Interviewer: The binder covers a long helix, a neighbouring helix and a loop on a bacterial MarR family transcriptional regulator.

The target is: MSITKDEVQTLTSRLDLLIAKGAREYKDWNQKHGLTDYRSVILYELLLHTRLTQKQIVERTNLPKQSINKGILQLRDEGYLTLEQDEKDNRVKYCFLTEEGEEYARVKIQPLLDIEEKIIMKMGKKKIEQLNELLEEWNLNFKKYKDEE

The starting binder is: SEKAELIEEVTAVLDAAQAVAENNGFDTSEVEEIREDFEKSVKNFASLDDDDPMDIFMLTGYLLAAQKVLARLRRQQ

Structure prediction before any mutation:
């Protein structure tokens, strides 16, 4: 089937706006709860994953490395996380929540997890799985055609 | 700052799109929807003079959306 320039621009303009709008909703929630975006995503990831390297946090959050590293150091300085060097590879550092950090993260982040659970329950697991598949397909095709340039 | 420059550019593109639509009797609802969300985001920025990466990410999305709407409106003109 053919597609026009106007159809392409309408569809992709809608995608651009919806993505920006989703990001705004998360930022608004974070601000209401006294969190910067960096603190929120670092605490979220470490609450759900007992330990992560700095690299893994960067990869999972899709935020700039310098911003994530700055947020990690701030949380460490506040006593909420520690950094431990890997015994076999001294270039690898693992992030762990401290006891105080775990309680802080649970208090701050659990309400966000509850919102996400409500959304999944409202929409249904199947729709969320389909949304994930469509986003993955878009991303793979974008990478493919970008890399063929 | 990059954030301040993006805010100016998004505003200019939205204003241009609004003008094209109004001058030709075209629907303005897409321009208005983008502007409304863009303005909510800018209102919530902690600073207009920093380069917060999430703010820049959102502003880039508004810019791309607005540019595509403007391009379409100009073709309809």
């Amino acid at each position: 089937m053919s597609i026009t320039k106007d159809e392409v621009q309408t569809l992709t303009s809608r995608l651009d706006l919806l993505i920006a709008k989703g990001a705004r909703e998360y930022k608004d929630w974070n601000q209401k709860h006294g969190l910067t975006d960096y603190r929120s995503v670092i605490l979220y990831e470490l609450l759900l994953h007992t330990r992560l390297t700095q690299k893994q946090i960067v990869e999972r959050t899709n935020l700039p490395k310098q911003s994530i590293n700055k947020g990690i150091l701030q949380l460490r300085d506040e006593g909420y996380l520690t950094l431990e060097q890997d015994e076999k590879d001294n270039r690898v550092k693992y992030c762990f929540l401290t006891e105080e950090g775990e309680e802080y993260a649970r208090v701050k982040i659990q309400p966000l997890l509850d919102i996400e659970e409500k959304i999944i329950m409202k929409m249904g697991k199947k729709k969320i799985e389909q949304l994930n598949e469509l986003l993955e397909e878009w991303n793979l095709n974008f990478k493919k055609y970008k890399d063929e340039e | 700052s990059e954030k301040a420059e993006l805010i100016e550019e998004v505003t200019a593109v939205l204003d241009a799109a609004q003008a094209v639509a109004e001058n030709n009797g075209f629907d303005t609802s897409e321009v208005e929807e983008i502007r409304e969300d863009f303005e909510k985001s800018v209102k919530n920025f902690a600073s207009l003079d920093d380069d917060d990466p999430m703010d820049i990410f959102m502003l880039t999305g508004y810019l791309l959306a607005a540019q595509k709407v403007l391009a379409r409106l100009r073709r309809q003109q």

What is that surface like?

Designer: Charged and polar side chains surround small hydrophobic patches, facing the binder's second and third helices. All structures and binding effects here are computed, not measured, and may be mistaken. Each step is compared with the reference, the best design so far.

Interviewer: Take binder lysine 40 to arginine, methionine 54 to serine and tyrosine 62 to lysine. The originals touch target Arg24, Asp37, and Leu17 with Ala20, respectively. Should I prioritize this variant?

Designer: No, predicted binding falls sharply, and no reliable pose emerges. Lost hydrophobic packing may contribute, but the replacements can't be separated.

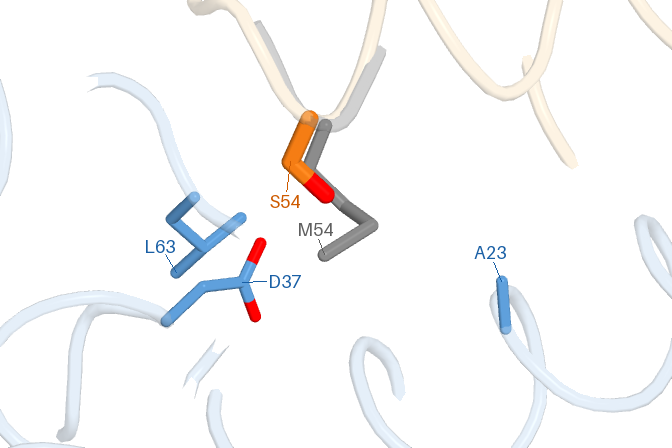
Methionine 54 to serine, overlaid on the earlier pose near target Ala23, Asp37 and Leu63, with the old side chain gray, the new orange and the target blue. Throughout, dashed lines are the polar contacts of just the one model drawn; the text goes by what most predictions agree on, which may be fewer bonds.

Interviewer: Next come proline 53 to alanine, phenylalanine 57 to glycine and glutamine 76 to leucine. The proline meets target Tyr38 and Pro64, the ring meets Ile19 and Ala23, and the glutamine grazes Asp6. Stronger or weaker?

Designer: Neither; it seems equivalent in the model. Only the contact with target Pro64 survives. Binder Met54 picks up target Leu63, perhaps compensating. The reference stays.

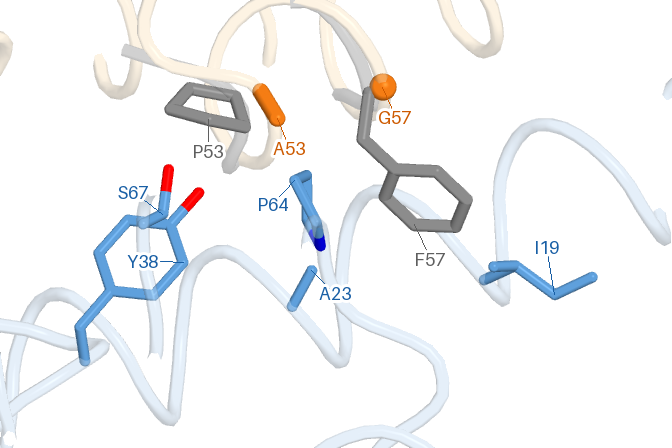
Proline 53 to alanine and phenylalanine 57 to glycine, with target Ile19, Ala23, Tyr38 and Pro64.

Interviewer: Does methionine 54 to phenylalanine, where the binder rests against target Asp37, tighten or loosen the modelled complex?

Designer: It tightens it, and becomes the reference. The ring keeps that contact and adds target Tyr38 and Leu63, probably filling a hydrophobic patch more fully.

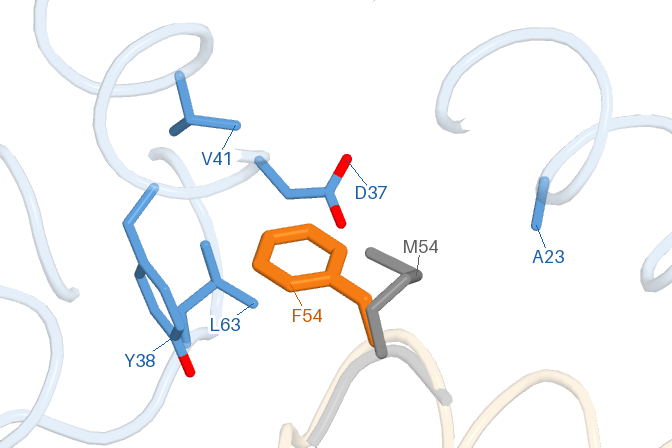
Methionine 54 to phenylalanine, with target Asp37, Tyr38, Val41 and Leu63.

Interviewer: Binder Lys40 lies against target Arg24, Asp55 forms a salt bridge with target Lys27, and Ala71 brushes target Gln9. Do lysine 40 to arginine, aspartate 55 to serine and alanine 71 to glycine reduce binding?

Designer: Yes, greatly, the prediction says, leaving the pose uncertain. Serine can't make the salt bridge and glycine can destabilize a helix; either might matter.

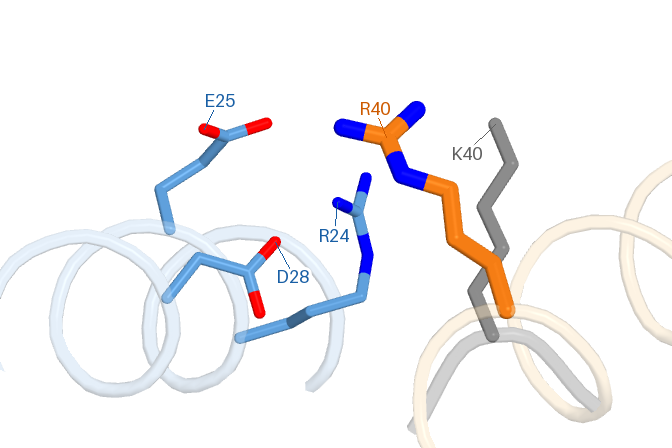
Lysine 40 to arginine, with target Arg24, Glu25 and Asp28.

Interviewer: Consider aspartate 37 to glutamate, aspartate 55 to glutamate and arginine 72 to lysine. The acids pair with target Arg24 and Lys27, and the arginine hydrogen-bonds to target Thr10. Does the binder hold on as well?

Designer: No, it is predicted to hold less well. Those interactions persist, but binder Glu37 gains a salt bridge to target Lys21 while binder Glu33 loses its own. The acids may be competing.

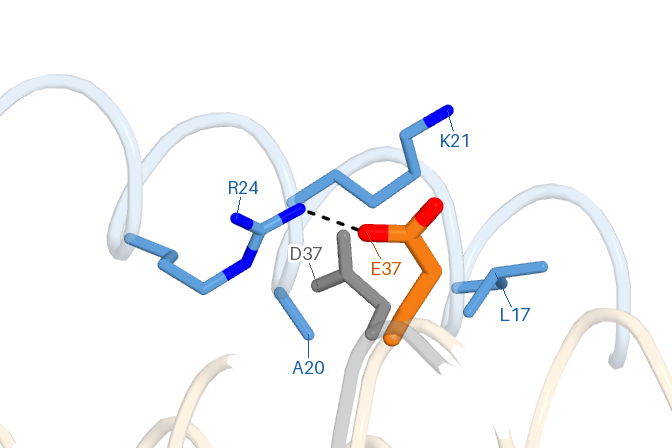
Aspartate 37 to glutamate, with target Leu17, Lys21 and Arg24.

Interviewer: Is glutamine 67 to glutamate, at a binder position without steady target contact, a gain or a loss?

Designer: Seemingly a wash for predicted binding, so it isn't kept. The glutamate finds no partner either.

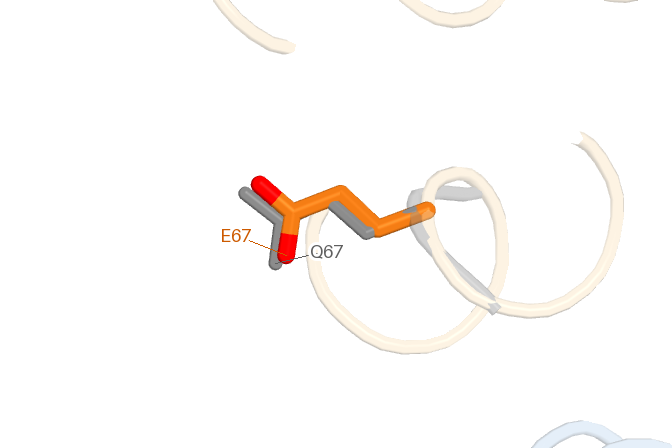
Glutamine 67 to glutamate, with no target residue near enough to draw.

Interviewer: Binder Asp37 lies against target Lys21 and makes a salt bridge with Arg24. Should I prioritize aspartate 37 to tryptophan?

Designer: Not on its own; predicted binding falls steeply. The ring lies across target Lys21, Arg24 and Glu25, which apparently doesn't repay the lost salt bridge here.

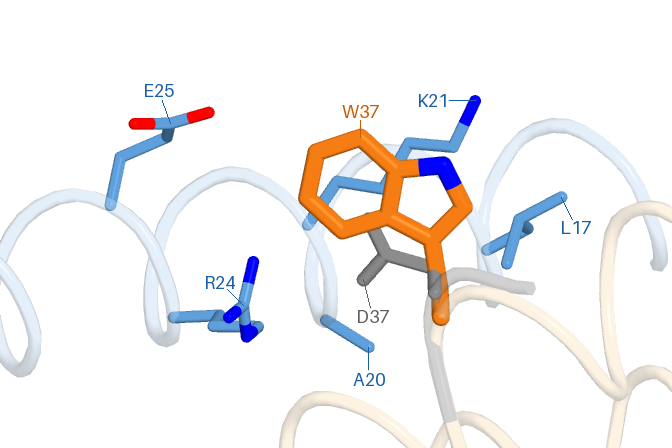
Aspartate 37 to tryptophan, with target Lys21, Arg24 and Glu25.

Interviewer: What about tyrosine 62 to valine, lysine 68 to arginine and alanine 71 to leucine? The tyrosine covers target Leu17 and Ala20, the lysine bonds to target Thr12 and Asp16, and the alanine skims target Gln9. Stronger or weaker?

Designer: Much weaker, it seems, with no dependable predicted pose. Valine may cover too little, or the larger side chains may crowd the target helix.

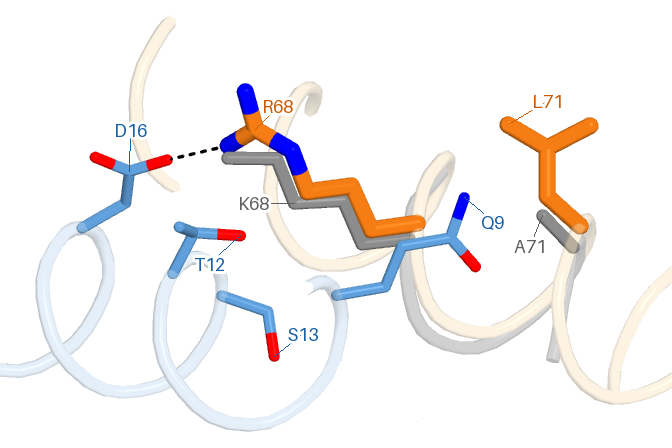
Lysine 68 to arginine and alanine 71 to leucine, with target Gln9, Thr12, Ser13 and Asp16.

Interviewer: Binder Ser41 touches target Arg24, while binder Gly61 grazes target Asp16, the salt-bridge partner of binder Lys68. Do serine 41 to glutamate, glycine 61 to asparagine and lysine 68 to arginine tighten the modelled complex?

Designer: They loosen it severely, and the model can't place the binder confidently. Each adds bulk, so crowding is plausible. Binder Arg68 recurs, but never alone.

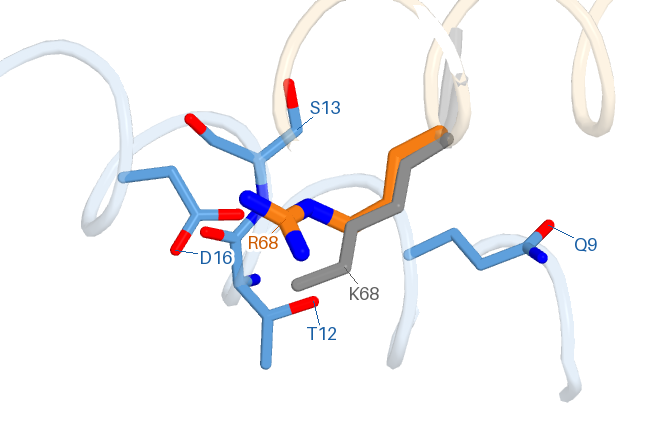
Lysine 68 to arginine, overlaid on the earlier pose near target Thr12, Ser13 and Asp16.

Interviewer: Now aspartate 37 to tryptophan comes with asparagine 44 to leucine and methionine 58 to isoleucine. The aspartate pairs with target Arg24, the asparagine hydrogen-bonds to target Asp28, and the methionine touches target Ala23, Arg24 and Lys27. Does this reduce binding?

Designer: No, predicted binding increases, making this the reference. The tryptophan again spans target Lys21, Arg24 and Glu25. The leucine lies along target Arg24, Lys27 and Asp28, the isoleucine keeps Ala23, and binder Phe45 reaches target Lys27. Long charged side chains have greasy stems, which these residues may cover together. The tryptophan's effect evidently depends on its company.

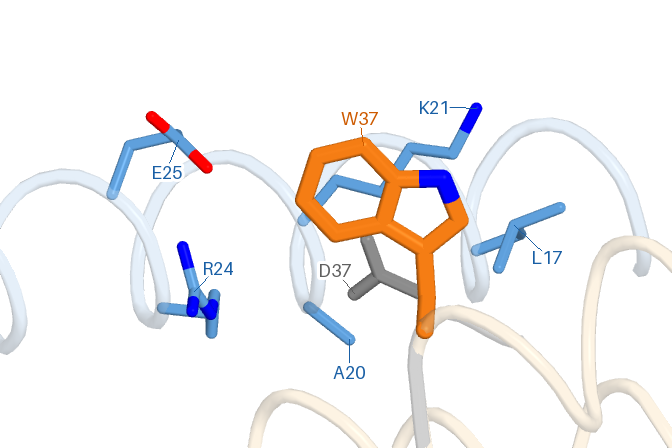
Aspartate 37 to tryptophan, with target Leu17, Lys21, Arg24 and Glu25.

Interviewer: Binder Ala65 touches target Leu17 and makes a backbone hydrogen bond with Ser13. With alanine 65 to threonine, does it hold on as well?

Designer: No, far less well in the model. Threonine hydrogen-bonds to the target backbone at Ser13 and Leu17, but binder Glu33 and Ile34 lose their packing against target Lys21 and Leu17. The branched side chain may wedge the helices apart.

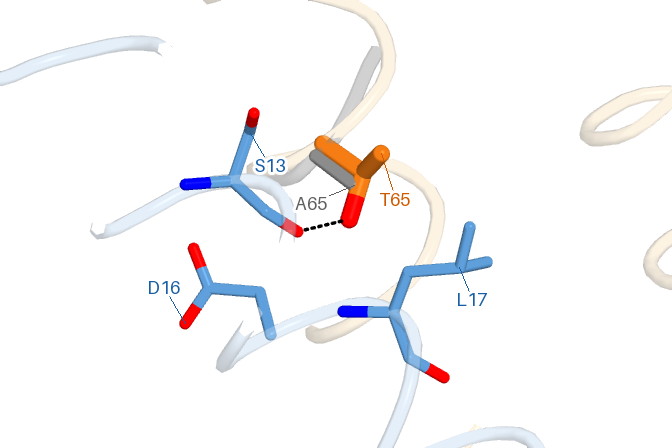
Alanine 65 to threonine, with target Ser13, Asp16 and Leu17.

Interviewer: Take aspartate 55 to serine, isoleucine 58 to arginine and glutamine 76 to leucine. The originals pair with target Lys27, rest on Ala23 and graze Asp6, respectively. Gain or loss?

Designer: A heavy predicted loss, without a trustworthy pose. Removing an acid and adding a positive charge near target Arg24 and Lys27 could cause repulsion.

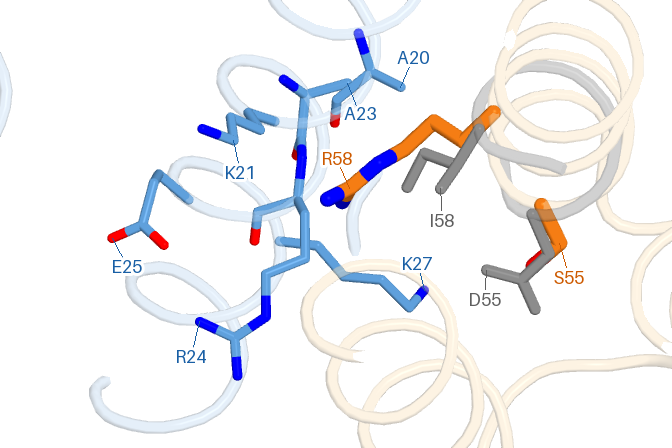
Isoleucine 58 to arginine and aspartate 55 to serine, overlaid on the earlier pose near target Ala23, Arg24 and Lys27.

Interviewer: Should I prioritize leucine 44 to isoleucine, phenylalanine 45 to tyrosine and arginine 72 to methionine? The leucine spans target Arg24, Lys27 and Asp28, the ring touches Lys27, and the arginine bonds to Thr10.

Designer: No, predicted binding drops a long way. The tyrosine keeps its contact, but the isoleucine misses target Arg24 and Asp28, and the methionine touches Thr10 without a hydrogen bond. Either loss could contribute.

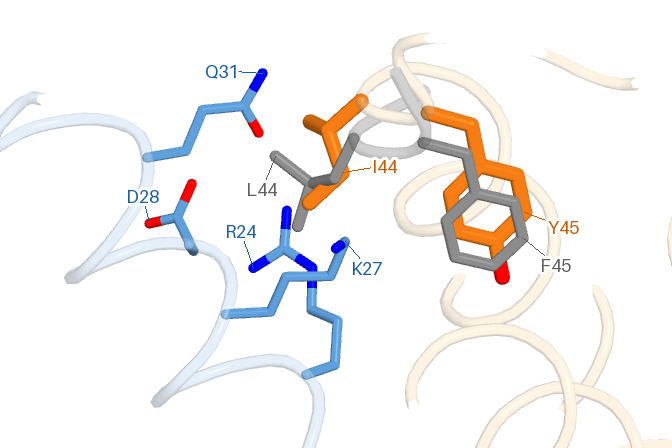
Leucine 44 to isoleucine and phenylalanine 45 to tyrosine, with target Arg24, Lys27, Asp28 and Gln31.

Interviewer: Then leucine 44 to aspartate, alanine 46 to glycine and phenylalanine 54 to methionine? The leucine sits as before, the alanine has no steady contact, and the ring meets target Asp37, Tyr38, Val41 and Leu63. Stronger or weaker?

Designer: A much weaker candidate, by prediction. The methionine retains only target Asp37, and the new aspartate pairs with target Arg24 but sits near the like-charged Asp28. Both positions give up packing, which probably hurts.

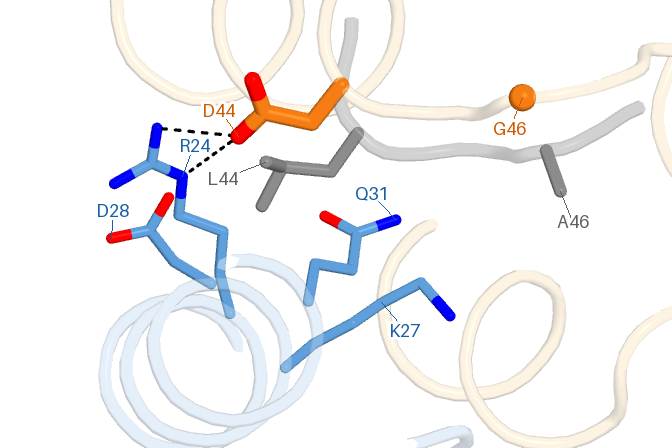
Leucine 44 to aspartate and alanine 46 to glycine, with target Arg24, Lys27, Asp28 and Gln31.

Interviewer: Does leucine 44 to aspartate alone, on that stretch from target Arg24 to Asp28, tighten or loosen the modelled complex?

Designer: It loosens it greatly, so this replacement suffices for a large loss. The salt bridge to target Arg24 apparently can't offset lost packing and repulsion from Asp28.

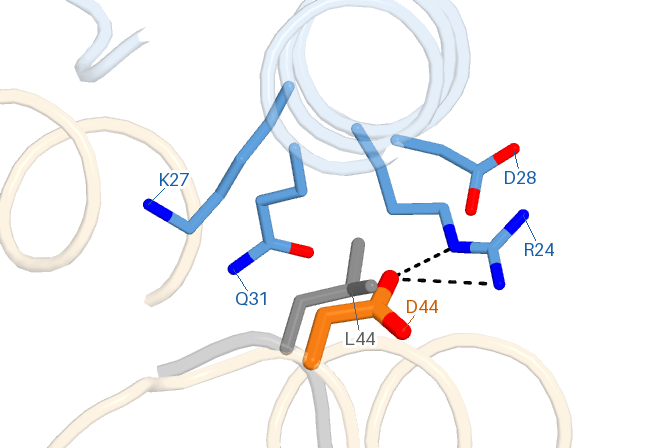
Leucine 44 to aspartate, with target Arg24, Lys27 and Asp28.

Interviewer: Binder Glu2 and Glu9 have no steady target contact, and Leu64 rests against target Asp16. Do glutamate 2 to lysine, glutamate 9 to glutamine and leucine 64 to serine reduce binding?

Designer: No, they raise predicted binding and all join the reference. The serine hydrogen-bonds to target Asp16, plausibly suiting a carboxylate better than leucine does. The others stay out of contact, though their charge changes may contribute.

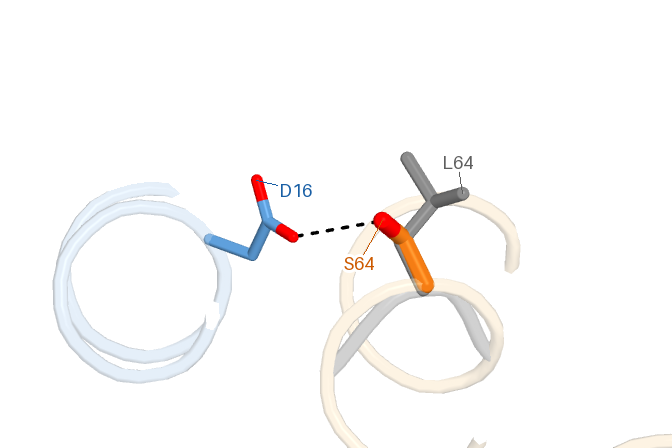
Leucine 64 to serine, with target Asp16.

Interviewer: Consider alanine 46 to proline, phenylalanine 54 to methionine and serine 64 to leucine. The alanine lacks steady contact, the ring occupies the patch around target Tyr38, and the serine bonds to target Asp16. Does it hold as well?

Designer: No, less well in the model. The proline only skims target Lys27 and Gln31, the methionine misses Val41, and the leucine forfeits the hydrogen bond. Those losses may explain it.

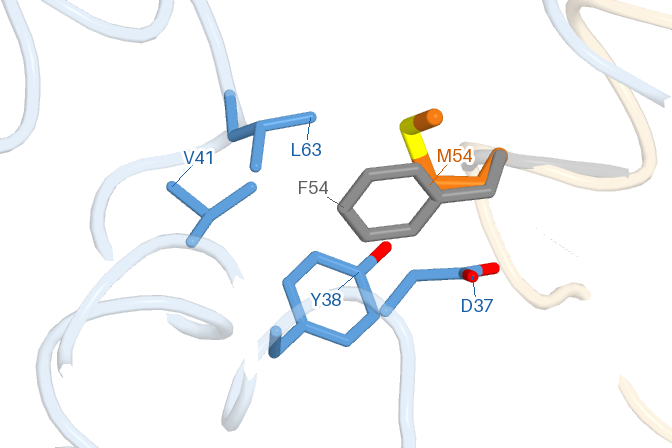
Phenylalanine 54 to methionine, with target Asp37, Tyr38, Val41 and Leu63.

Interviewer: Tryptophan 37 to aspartate, leucine 44 to asparagine and phenylalanine 54 to methionine restore starting residues. The tryptophan and leucine flank target Arg24, and the phenylalanine meets target Tyr38, Val41 and Leu63. Gain or loss?

Designer: Seemingly a large loss in predicted binding. Polar bonds to target Arg24 and Asp28 return, but the methionine leaves the hydrophobic patch and binder Phe45 loses target Lys27. Broad packing appears to be worth more here.

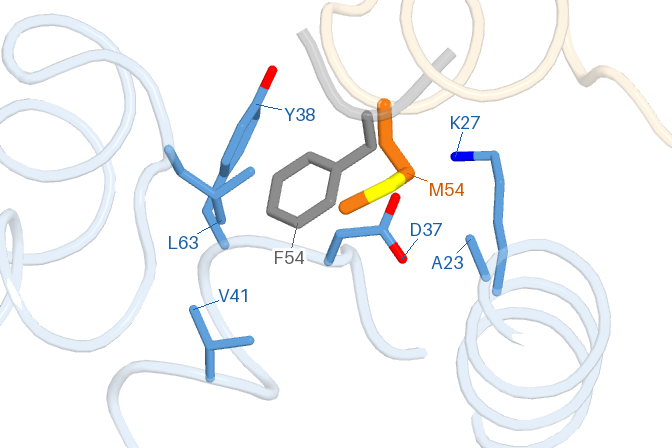
Phenylalanine 54 to methionine, with target Lys27, Asp37, Tyr38, Val41 and Leu63.

Interviewer: Should I prioritize alanine 65 to methionine, where the binder sits against target Ser13?

Designer: No, predicted binding falls drastically and no convincing pose remains. As with threonine, there seems to be too little room.

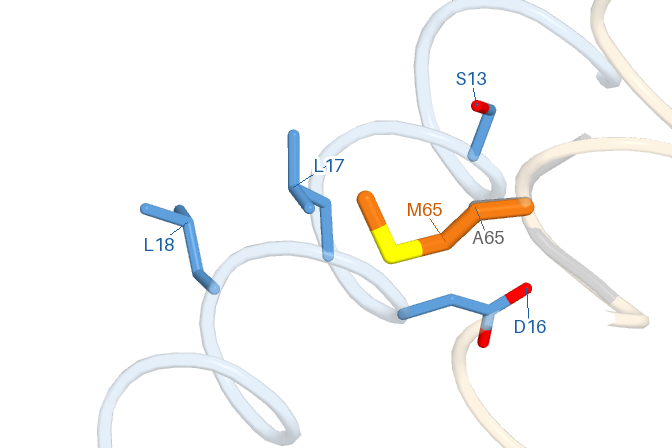
Alanine 65 to methionine, overlaid on the earlier pose near target Ser13, Asp16 and Leu17.

Interviewer: Which design comes out best?

Designer: The one carrying Lys2, Gln9, Trp37, Leu44, Phe54, Ile58 and Ser64. It is predicted to bind far better than the start, with a confidently modelled interface.

Its sequence is: SKKAELIEQVTAVLDAAQAVAENNGFDTSEVEEIREWFEKSVKLFASLDDDDPFDIFILTGYLSAAQKVLARLRRQQ

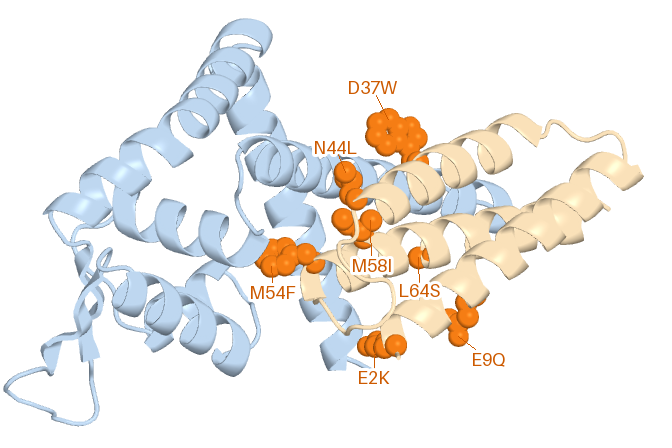
The final complex, target pale blue and binder pale orange, with side chains that differ from the start as orange spheres.

Interviewer: What does this target want from a binder?

Designer: The predictions favor an aromatic ring at binder position 54, against target Tyr38, Val41 and Leu63. They favor Trp37, Leu44 and Ile58 as a group, covering the target from Lys21 to Asp28, and a small alanine at binder position 65.

The favored design also sets binder Ser64 and Lys68 against target Asp16, and keeps binder Tyr62 on target Leu17, Asp55 on target Lys27 and Arg72 on target Thr10, though none is tested alone. The predictions argue against enlarging binder position 65, putting aspartate at 44, or introducing Trp37 without its accompanying replacements.